The target was a bacterial protein containing a co-chaperone DjlA N-terminal domain. Its site was a largely helical surface, rich in acidic side chains, with hydrophobic patches and adjoining loops.

Target sequence: MNEQTSAIIRALVPVAWADGEFADKEREVLDALLDAYEATEEEKAALRDYAKEKRTLDDINLQDLSAADRRVLLQLAVLVSFADGEQHAAESKLLSELVTKLKIPADEAKSVMAEAEARAKKNLKLL

Starting antibody Fv: VH: QVQLVQSGAEVKKPGASVKVSCKASGYNFAYSGIHWVRQAPGQGLEWMGYINNFNGKEKYNEKFKGKATMTSDTSASTAYMELSSLRSDDTAVYYCARKGPWFGPLAYWGQGTTVTVSS VL: DIVMTQSPSTLSASVGDRVTITCKASQSINKFLAWYQQKPGKAPKLLISDASTLQSGVPSRFSGSGSGTEFTLTISSLQPDDFATYFCQQTGSYPWTFGQGTKLEIK

Predicted starting complex, target first:
Amino acid sequence: MNEQTSAIIRALVPVAWADGEFADKEREVLDALLDAYEATEEEKAALRDYAKEKRTLDDINLQDLSAADRRVLLQLAVLVSFADGEQHAAESKLLSELVTKLKIPADEAKSVMAEAEARAKKNLKLL
Amino acid sequence: QVQLVQSGAEVKKPGASVKVSCKASGYNFAYSGIHWVRQAPGQGLEWMGYINNFNGKEKYNEKFKGKATMTSDTSASTAYMELSSLRSDDTAVYYCARKGPWFGPLAYWGQGTTVTVSS
Amino acid sequence: DIVMTQSPSTLSASVGDRVTITCKASQSINKFLAWYQQKPGKAPKLLISDASTLQSGVPSRFSGSGSGTEFTLTISSLQPDDFATYFCQQTGSYPWTFGQGTKLEIK
Repeated sequence: MNEQTSAIIRALVPVAWADGEFADKEREVLDALLDAYEATEEEKAALRDYAKEKRTLDDINLQDLSAADRRVLLQLAVLVSFADGEQHAAESKLLSELVTKLKIPADEAKSVMAEAEARAKKNLKLL
Repeated sequence: QVQLVQSGAEVKKPGASVKVSCKASGYNFAYSGIHWVRQAPGQGLEWMGYINNFNGKEKYNEKFKGKATMTSDTSASTAYMELSSLRSDDTAVYYCARKGPWFGPLAYWGQGTTVTVSS
Repeated sequence: DIVMTQSPSTLSASVGDRVTITCKASQSINKFLAWYQQKPGKAPKLLISDASTLQSGVPSRFSGSGSGTEFTLTISSLQPDDFATYFCQQTGSYPWTFGQGTKLEIK
């Protein structure tokens, strides 16, 4: 995995924790992403260790994320929010908070999230 | 609860092909890959490869390249493995399986599909 | 490919016995080693991941240890349900490879 991708996936850990629980379905999504990006078993183990402690959106290091990286992070956060097949109100609120944290313009964030949501709902190839 | 249900047993002649299905339920199929493992009669387990349903990419054990073709239909939550140019030593039980939720090894297994190749 | 070698191939034991099965890797696999139990006509069941992490629902009499190239599965007090074939598997690099299996039989 390259450093840019690693930074994006690492930032998903706080997103997955944000409702106070890191559920098995969210862990499955992260595992699938790490496989898709060809992470080594050592890289997977390091992410597991990082995820052992509860995280919040404030743990996202914006200095590691370019403007393009933040749009990709938002896309992936939408996919994580559909890990059980549907998005709940608490997850929708979390995504709004993430948009603010990432400093993504509202119209652009709306477009990014709508695209990702449509793919997640239709069970399409997600990357 | 995660379930993997495979197609039924097959009896084939040498030179034929067979396509085994693995229907998944209890999770979002697009978010986890399907691995294939074979077990010849009285023998151990062999990892054949996997398909990542997230990006559609396959990875094969080199031993099975050209023999096995792994595909998936995410709209049907079903993975497939096709074996071509069957020989008697392809006689085995073929399992589909997926990883556990936290970077684990294969935690969820189908019931197996027996493929018998005889003349 | 990483060759996984189990010993013994067959083990005879009685209920209540402590048994140990060894798995050796042809090169270092760090801790990326799993143990499975398989009964005749059934799919394998995952017992242990990462050499020593017991899976949910697996009895505490099962334990695993090791790293690098040498690993063990221990059953501290054998129960009737434990008579099966046991496989180790490395997941440190592709292709994933299994040991040849250890058949645990009632004495």

All structures and binding changes came from a computational model assessing predicted interfaces, and none was measured. H: and L: mark the binder's heavy and light chains, target residues carry no prefix, and numbering is sequential along each chain.

## Candidate 1

The variant with H:Phe54 to Tyr, H:Pro101 to Ala and H:Phe103 to Ser showed roughly unchanged predicted binding. The pose shifted, and H:Tyr54 lay against Ala36 instead of Ala32, Leu33, Leu126 and Leu127. The smaller CDR-H3 residues gave up most of their packing, while H:Trp102 gained Leu30. These contacts did not explain the tie. The starting design remained the incumbent, the best so far.

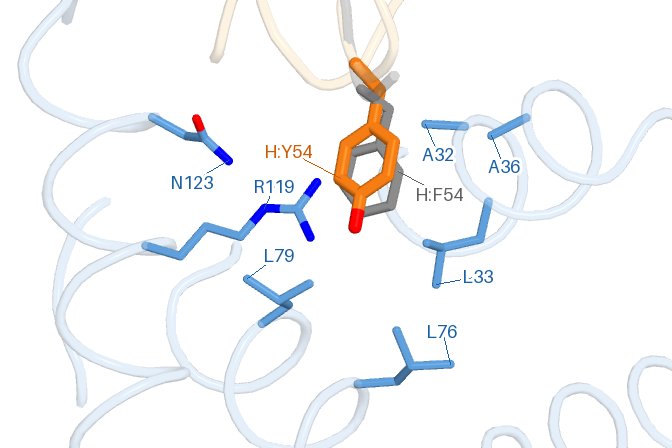
H:Phe54 to Tyr near Ala32, Leu33 and Ala36, with the old side chain gray, the new one orange and target residues blue. Only one of the repeated predictions is pictured each time, with dashes for its possible hydrogen bonds; the discussion ignores those that don't recur across predictions.

## Candidate 2

Swapping H:Asn52 to Val and H:Gly100 to Asn left the binder about equally potent in the model. The valine settled against Asp35 and Ala36, while position 100 still only grazed Asp31. Lost packing on Leu126 and Leu127 may have offset the gain. Neither swap was kept.

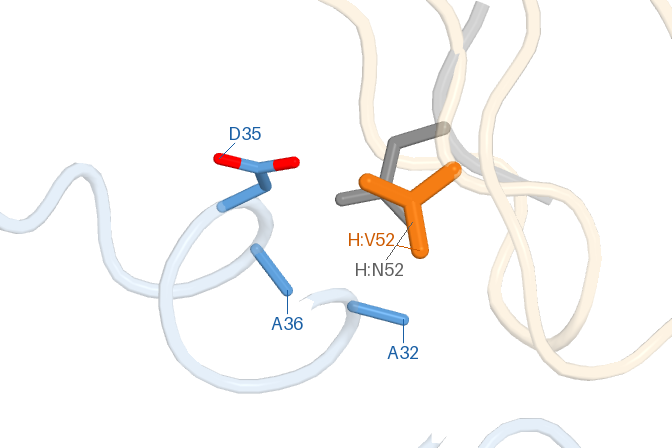
H:Asn52 to Val beside Ala32, Asp35 and Ala36.

## Candidate 3

L:Gly92 to His gave a predicted affinity gain. The CDR-L3 glycine had only brushed Glu41, whereas histidine reached Glu42 with a hydrogen bond. Supplying a donor to this acidic patch apparently outweighed some lost heavy-chain packing on Leu126 and Ala36. This became the incumbent.

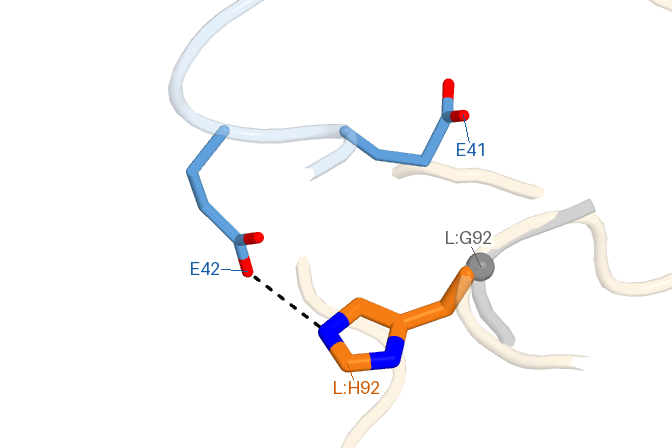
L:Gly92 to His beside Glu41 and Glu42.

## Candidate 4

For H:Trp102 to Asp, L:Phe32 to Arg and L:Asp50 to Gln, the computed verdict was a severely impaired binder. The tryptophan had rested against Phe22, Arg27, Leu30, Arg48 and Ala51, the phenylalanine had covered Glu41, Glu42 and Ala45, and the aspartate had formed a salt bridge with Arg48. No reliable pose emerged, and no single swap could be blamed. The incumbent stayed.

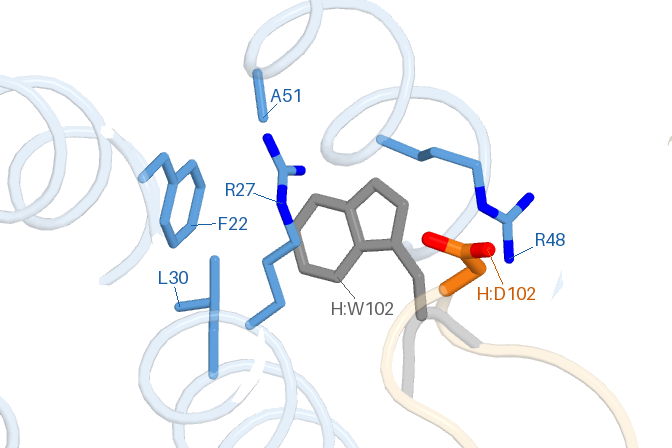
H:Trp102 to Asp among Phe22, Arg27, Leu30, Arg48 and Ala51.

## Candidate 5

Changing H:Tyr31 to Ser and H:Trp102 to Gln seemed to hurt predicted binding badly. The CDR-H1 tyrosine had covered Val29, Leu79 and Ala83, so both swaps replaced rings at largely nonpolar spots with smaller polar groups. Lost burial was a plausible cause, but the model could not place this variant with confidence. It was dropped.

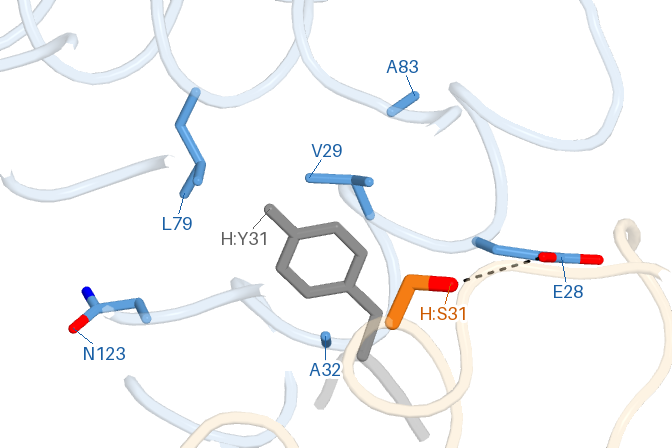
H:Tyr31 to Ser near Val29, Leu79 and Ala83.

## Candidate 6

With L:Phe32 to Tyr, predicted affinity decreased sharply. The CDR-L1 ring kept Ala45 but no longer lay along Glu41 and Glu42. The added hydroxyl may have been hard to accommodate, although the contacts hardly explained so large a drop. Phenylalanine was retained.

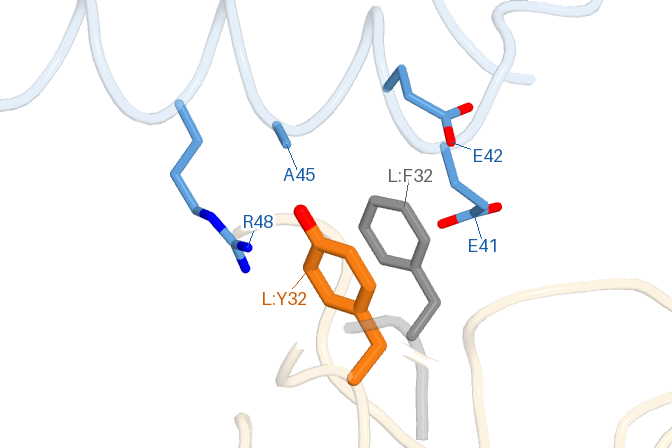
L:Phe32 to Tyr beside Glu41, Glu42, Ala45 and Arg48.

## Candidate 7

The L:Thr91 to Val variant showed essentially unchanged binding in the model. These similarly shaped side chains both made only glancing contact with Glu41, so trading a hydroxyl for a methyl probably mattered little. The incumbent stood.

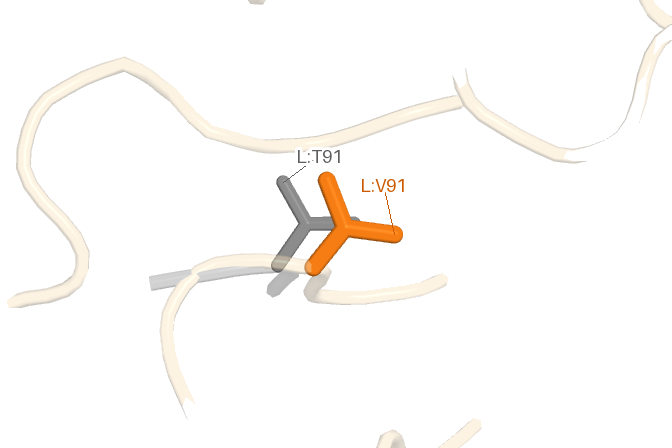
L:Thr91 to Val, with no target residue close enough to be drawn.

## Candidate 8

Together, H:Tyr31 to Gly, H:Trp102 to Tyr and L:Phe32 to Val rendered the binder far less potent by prediction. The swaps shrank the side chains that had covered the Val29, Phe22 and Ala45 patches, respectively. Without a trustworthy pose, lost packing remained an inference and their separate costs were unknown. None was carried forward.

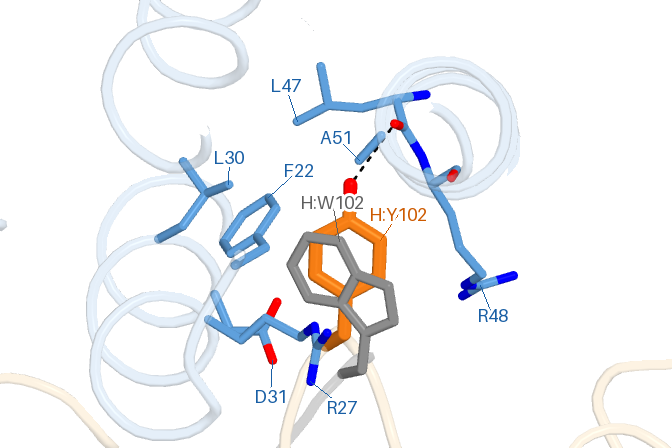
H:Trp102 to Tyr among Phe22, Arg27, Leu30 and Arg48.

## Candidate 9

H:Arg98 to Met came out near parity in predicted affinity. The salt bridge to Glu28 disappeared, as did that between H:Lys99 and Asp31, and methionine found no lasting partner. New CDR-H1 packing on Glu28, Ala32 and Asn123 may have compensated. The incumbent kept its arginine.

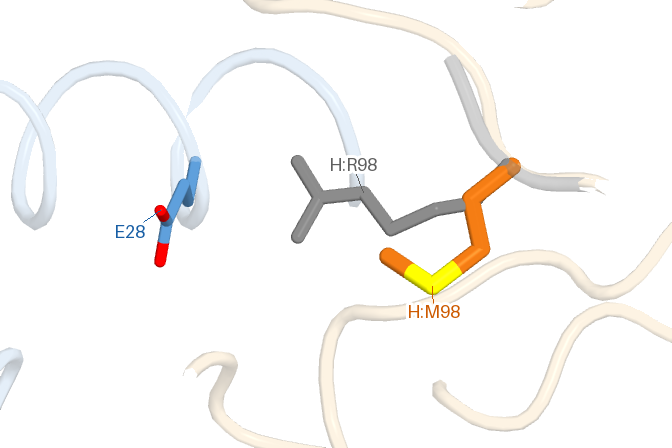
H:Arg98 to Met beside Glu28.

## Candidate 10

For H:Phe54 to Ile, the computed verdict was an improved binder. In the incumbent, this CDR-H2 ring had touched Ala32, Leu33 and Leu79. Isoleucine kept Ala32 and Leu33 and engaged Leu126 and Leu127 through both packing and backbone-to-backbone hydrogen bonds. H:Tyr31 and H:Asn52 also gained hydrogen bonds to the backbones of Leu79 and Ala32, respectively. The compact, branched side chain probably let the target's C-terminus approach more closely. This became the incumbent.

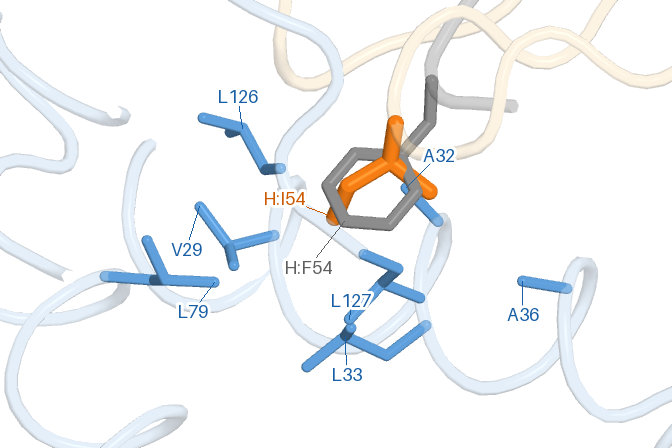
H:Phe54 to Ile among Ala32, Leu33, Leu126 and Leu127.

## Candidate 11

The H:Tyr31 to Phe swap seemed to do little to predicted binding. The ring stayed on Val29, Leu79 and Ala83 and gained Glu28, but lost Phe82, Leu126 and the hydrogen bond to Leu79. That suggested the hydroxyl was dispensable. The incumbent was unchanged.

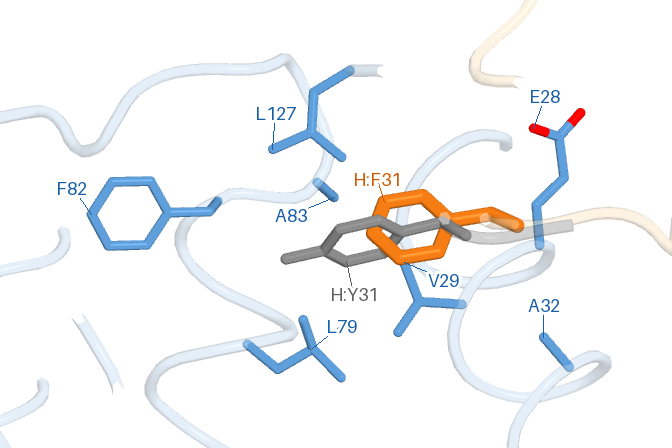
H:Tyr31 to Phe near Glu28, Val29, Leu79 and Ala83.

## Candidate 12

With L:Phe32 to Asn, modelled affinity decreased. The short amide made no stable contact where the ring had spanned Glu41, Glu42 and Ala45, and L:His92 lost its bond to Glu42. Glutamates have nonpolar stems, which may be why a flat hydrophobic ring suited this acidic patch. The swap was discarded.

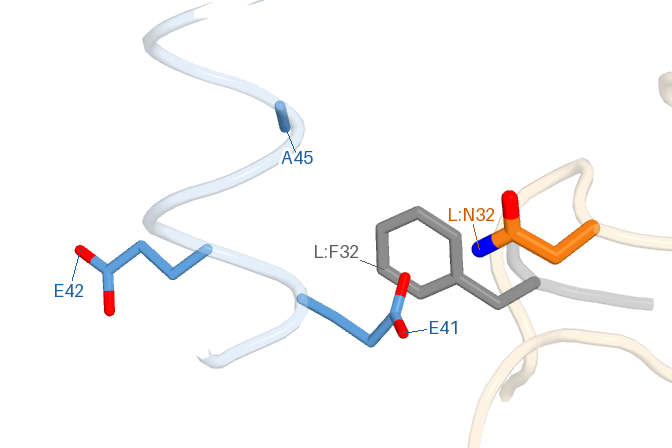
L:Phe32 to Asn beside Glu41, Glu42 and Ala45.

## Candidate 13

The H:Asn55 to Trp variant showed reduced predicted binding. The indole kept Ala36 but exchanged Leu127 for Leu33. Hydrogen bonds from H:Ile54 to Leu127 and from framework H:Thr74 to Asn123 were lost, although H:Lys57 gained a salt bridge with Glu38. The extra bulk probably disturbed the fit against the target's tail. Asparagine stayed.

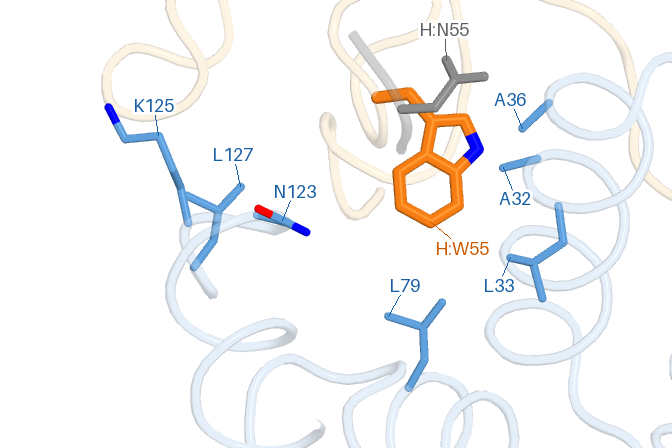
H:Asn55 to Trp near Leu33, Ala36, Asn123 and Leu127.

## Candidate 14

Swapping H:Asn52 to His, H:Ile54 to Leu and L:Phe32 to Glu rendered the binder much less potent in the model. The original residues had held Ala32, the C-terminal leucines and the Glu41 patch, and no dependable pose was found for their replacements. Repulsion of L:Glu32 by Glu41 and Glu42 was plausible, but that swap was not tested alone. The incumbent held.

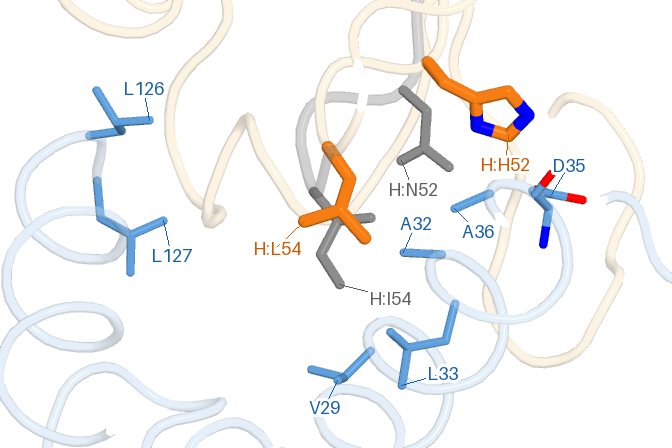
H:Ile54 to Leu and H:Asn52 to His near Ala32, Asp35, Leu126 and Leu127.

## Candidate 15

H:Phe103 to His with H:Gly104 to Ser gave a predicted affinity gain. Phenylalanine had lain against Asp31, Leu34, Lys44 and Arg48, whereas histidine concentrated on Arg48, both packing and hydrogen bonding there. A polar ring may have suited these charged surroundings better. The serine had no persistent target contact, but could have influenced the loop's shape. Both swaps entered the incumbent.

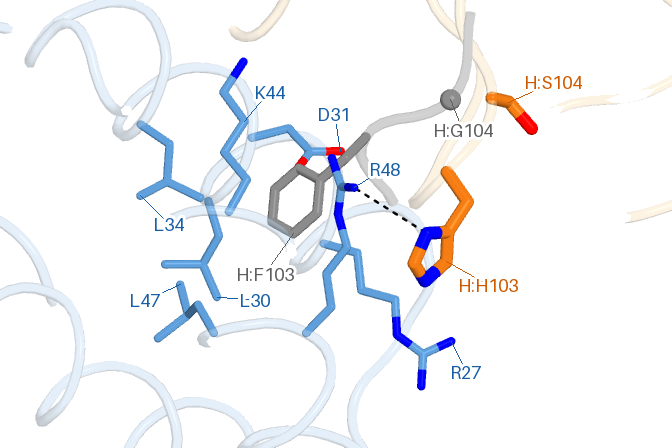
H:Phe103 to His and H:Gly104 to Ser near Asp31, Leu34, Lys44 and Arg48.

## Candidate 16

For H:Tyr31 to Ile, H:Asn52 to Leu and H:Pro105 to Ala, the computed verdict was an improved binder. Isoleucine retained hydrophobic contact with Val29 and Leu79, giving up Ala83, Leu126 and the bond to Leu79. Leucine traded a hydrogen bond with Ala32 for packing against Asp35. Neither residue at position 105 steadily touched the target. The contacts did not readily explain the gain, and all three swaps were kept together.

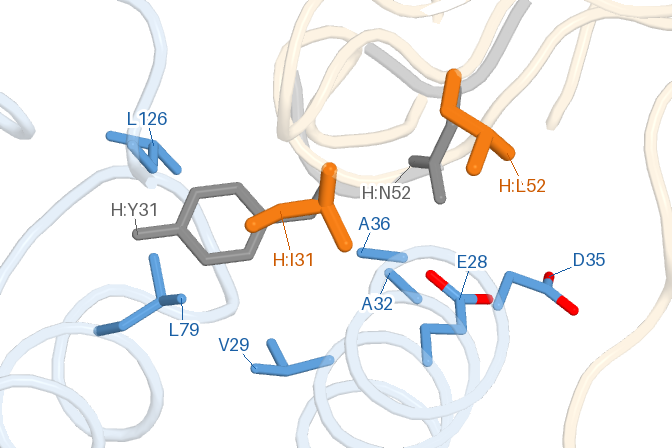
H:Tyr31 to Ile and H:Asn52 to Leu near Val29, Ala32, Asp35 and Leu79.

## The resulting design

Candidate 16 was the best overall, with a confidently modelled interface and far better predicted binding than the start. It carried L:His92, H:Ile31, H:Leu52, H:Ile54, H:His103, H:Ser104 and H:Ala105.

Final sequence: VH: QVQLVQSGAEVKKPGASVKVSCKASGYNFAISGIHWVRQAPGQGLEWMGYILNINGKEKYNEKFKGKATMTSDTSASTAYMELSSLRSDDTAVYYCARKGPWHSALAYWGQGTTVTVSS VL: DIVMTQSPSTLSASVGDRVTITCKASQSINKFLAWYQQKPGKAPKLLISDASTLQSGVPSRFSGSGSGTEFTLTISSLQPDDFATYFCQQTHSYPWTFGQGTKLEIK

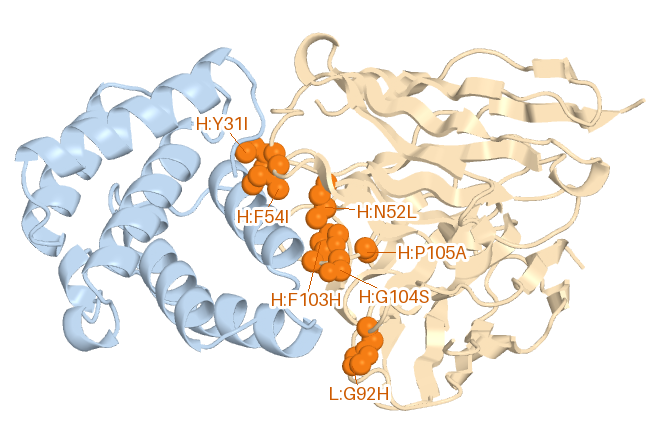
The final complex, with the target pale blue, the binder pale orange and side chains that differ from the start as orange spheres.

Against this target, the predictions favored hydrophobic packing flanked by hydrogen bonds. The clearest preferences were for compact, branched H:Ile54 between Leu33 and the C-terminal leucines, the plain ring of L:Phe32 across Glu41, Glu42 and Ala45, and a donor such as L:His92 for Glu42. Heavy position 31 suited a side chain with nonpolar surface for Val29 and Leu79, and it did not have to be aromatic.

In CDR-H3, H:Trp102 packed broadly around Phe22 and Arg48, and every variant replacing it fared far worse, though always alongside other swaps. Polar H:His103 and H:Ser104 were favored as a pair, with the serine bonding to Glu41 in the final model. The H:Arg98 salt bridge appeared replaceable.

The predictions argued against tyrosine or a small polar residue at light position 32, a bulky indole at heavy position 55, and shrinking the large side chains on several hydrophobic patches at once when H:Trp102 was among them.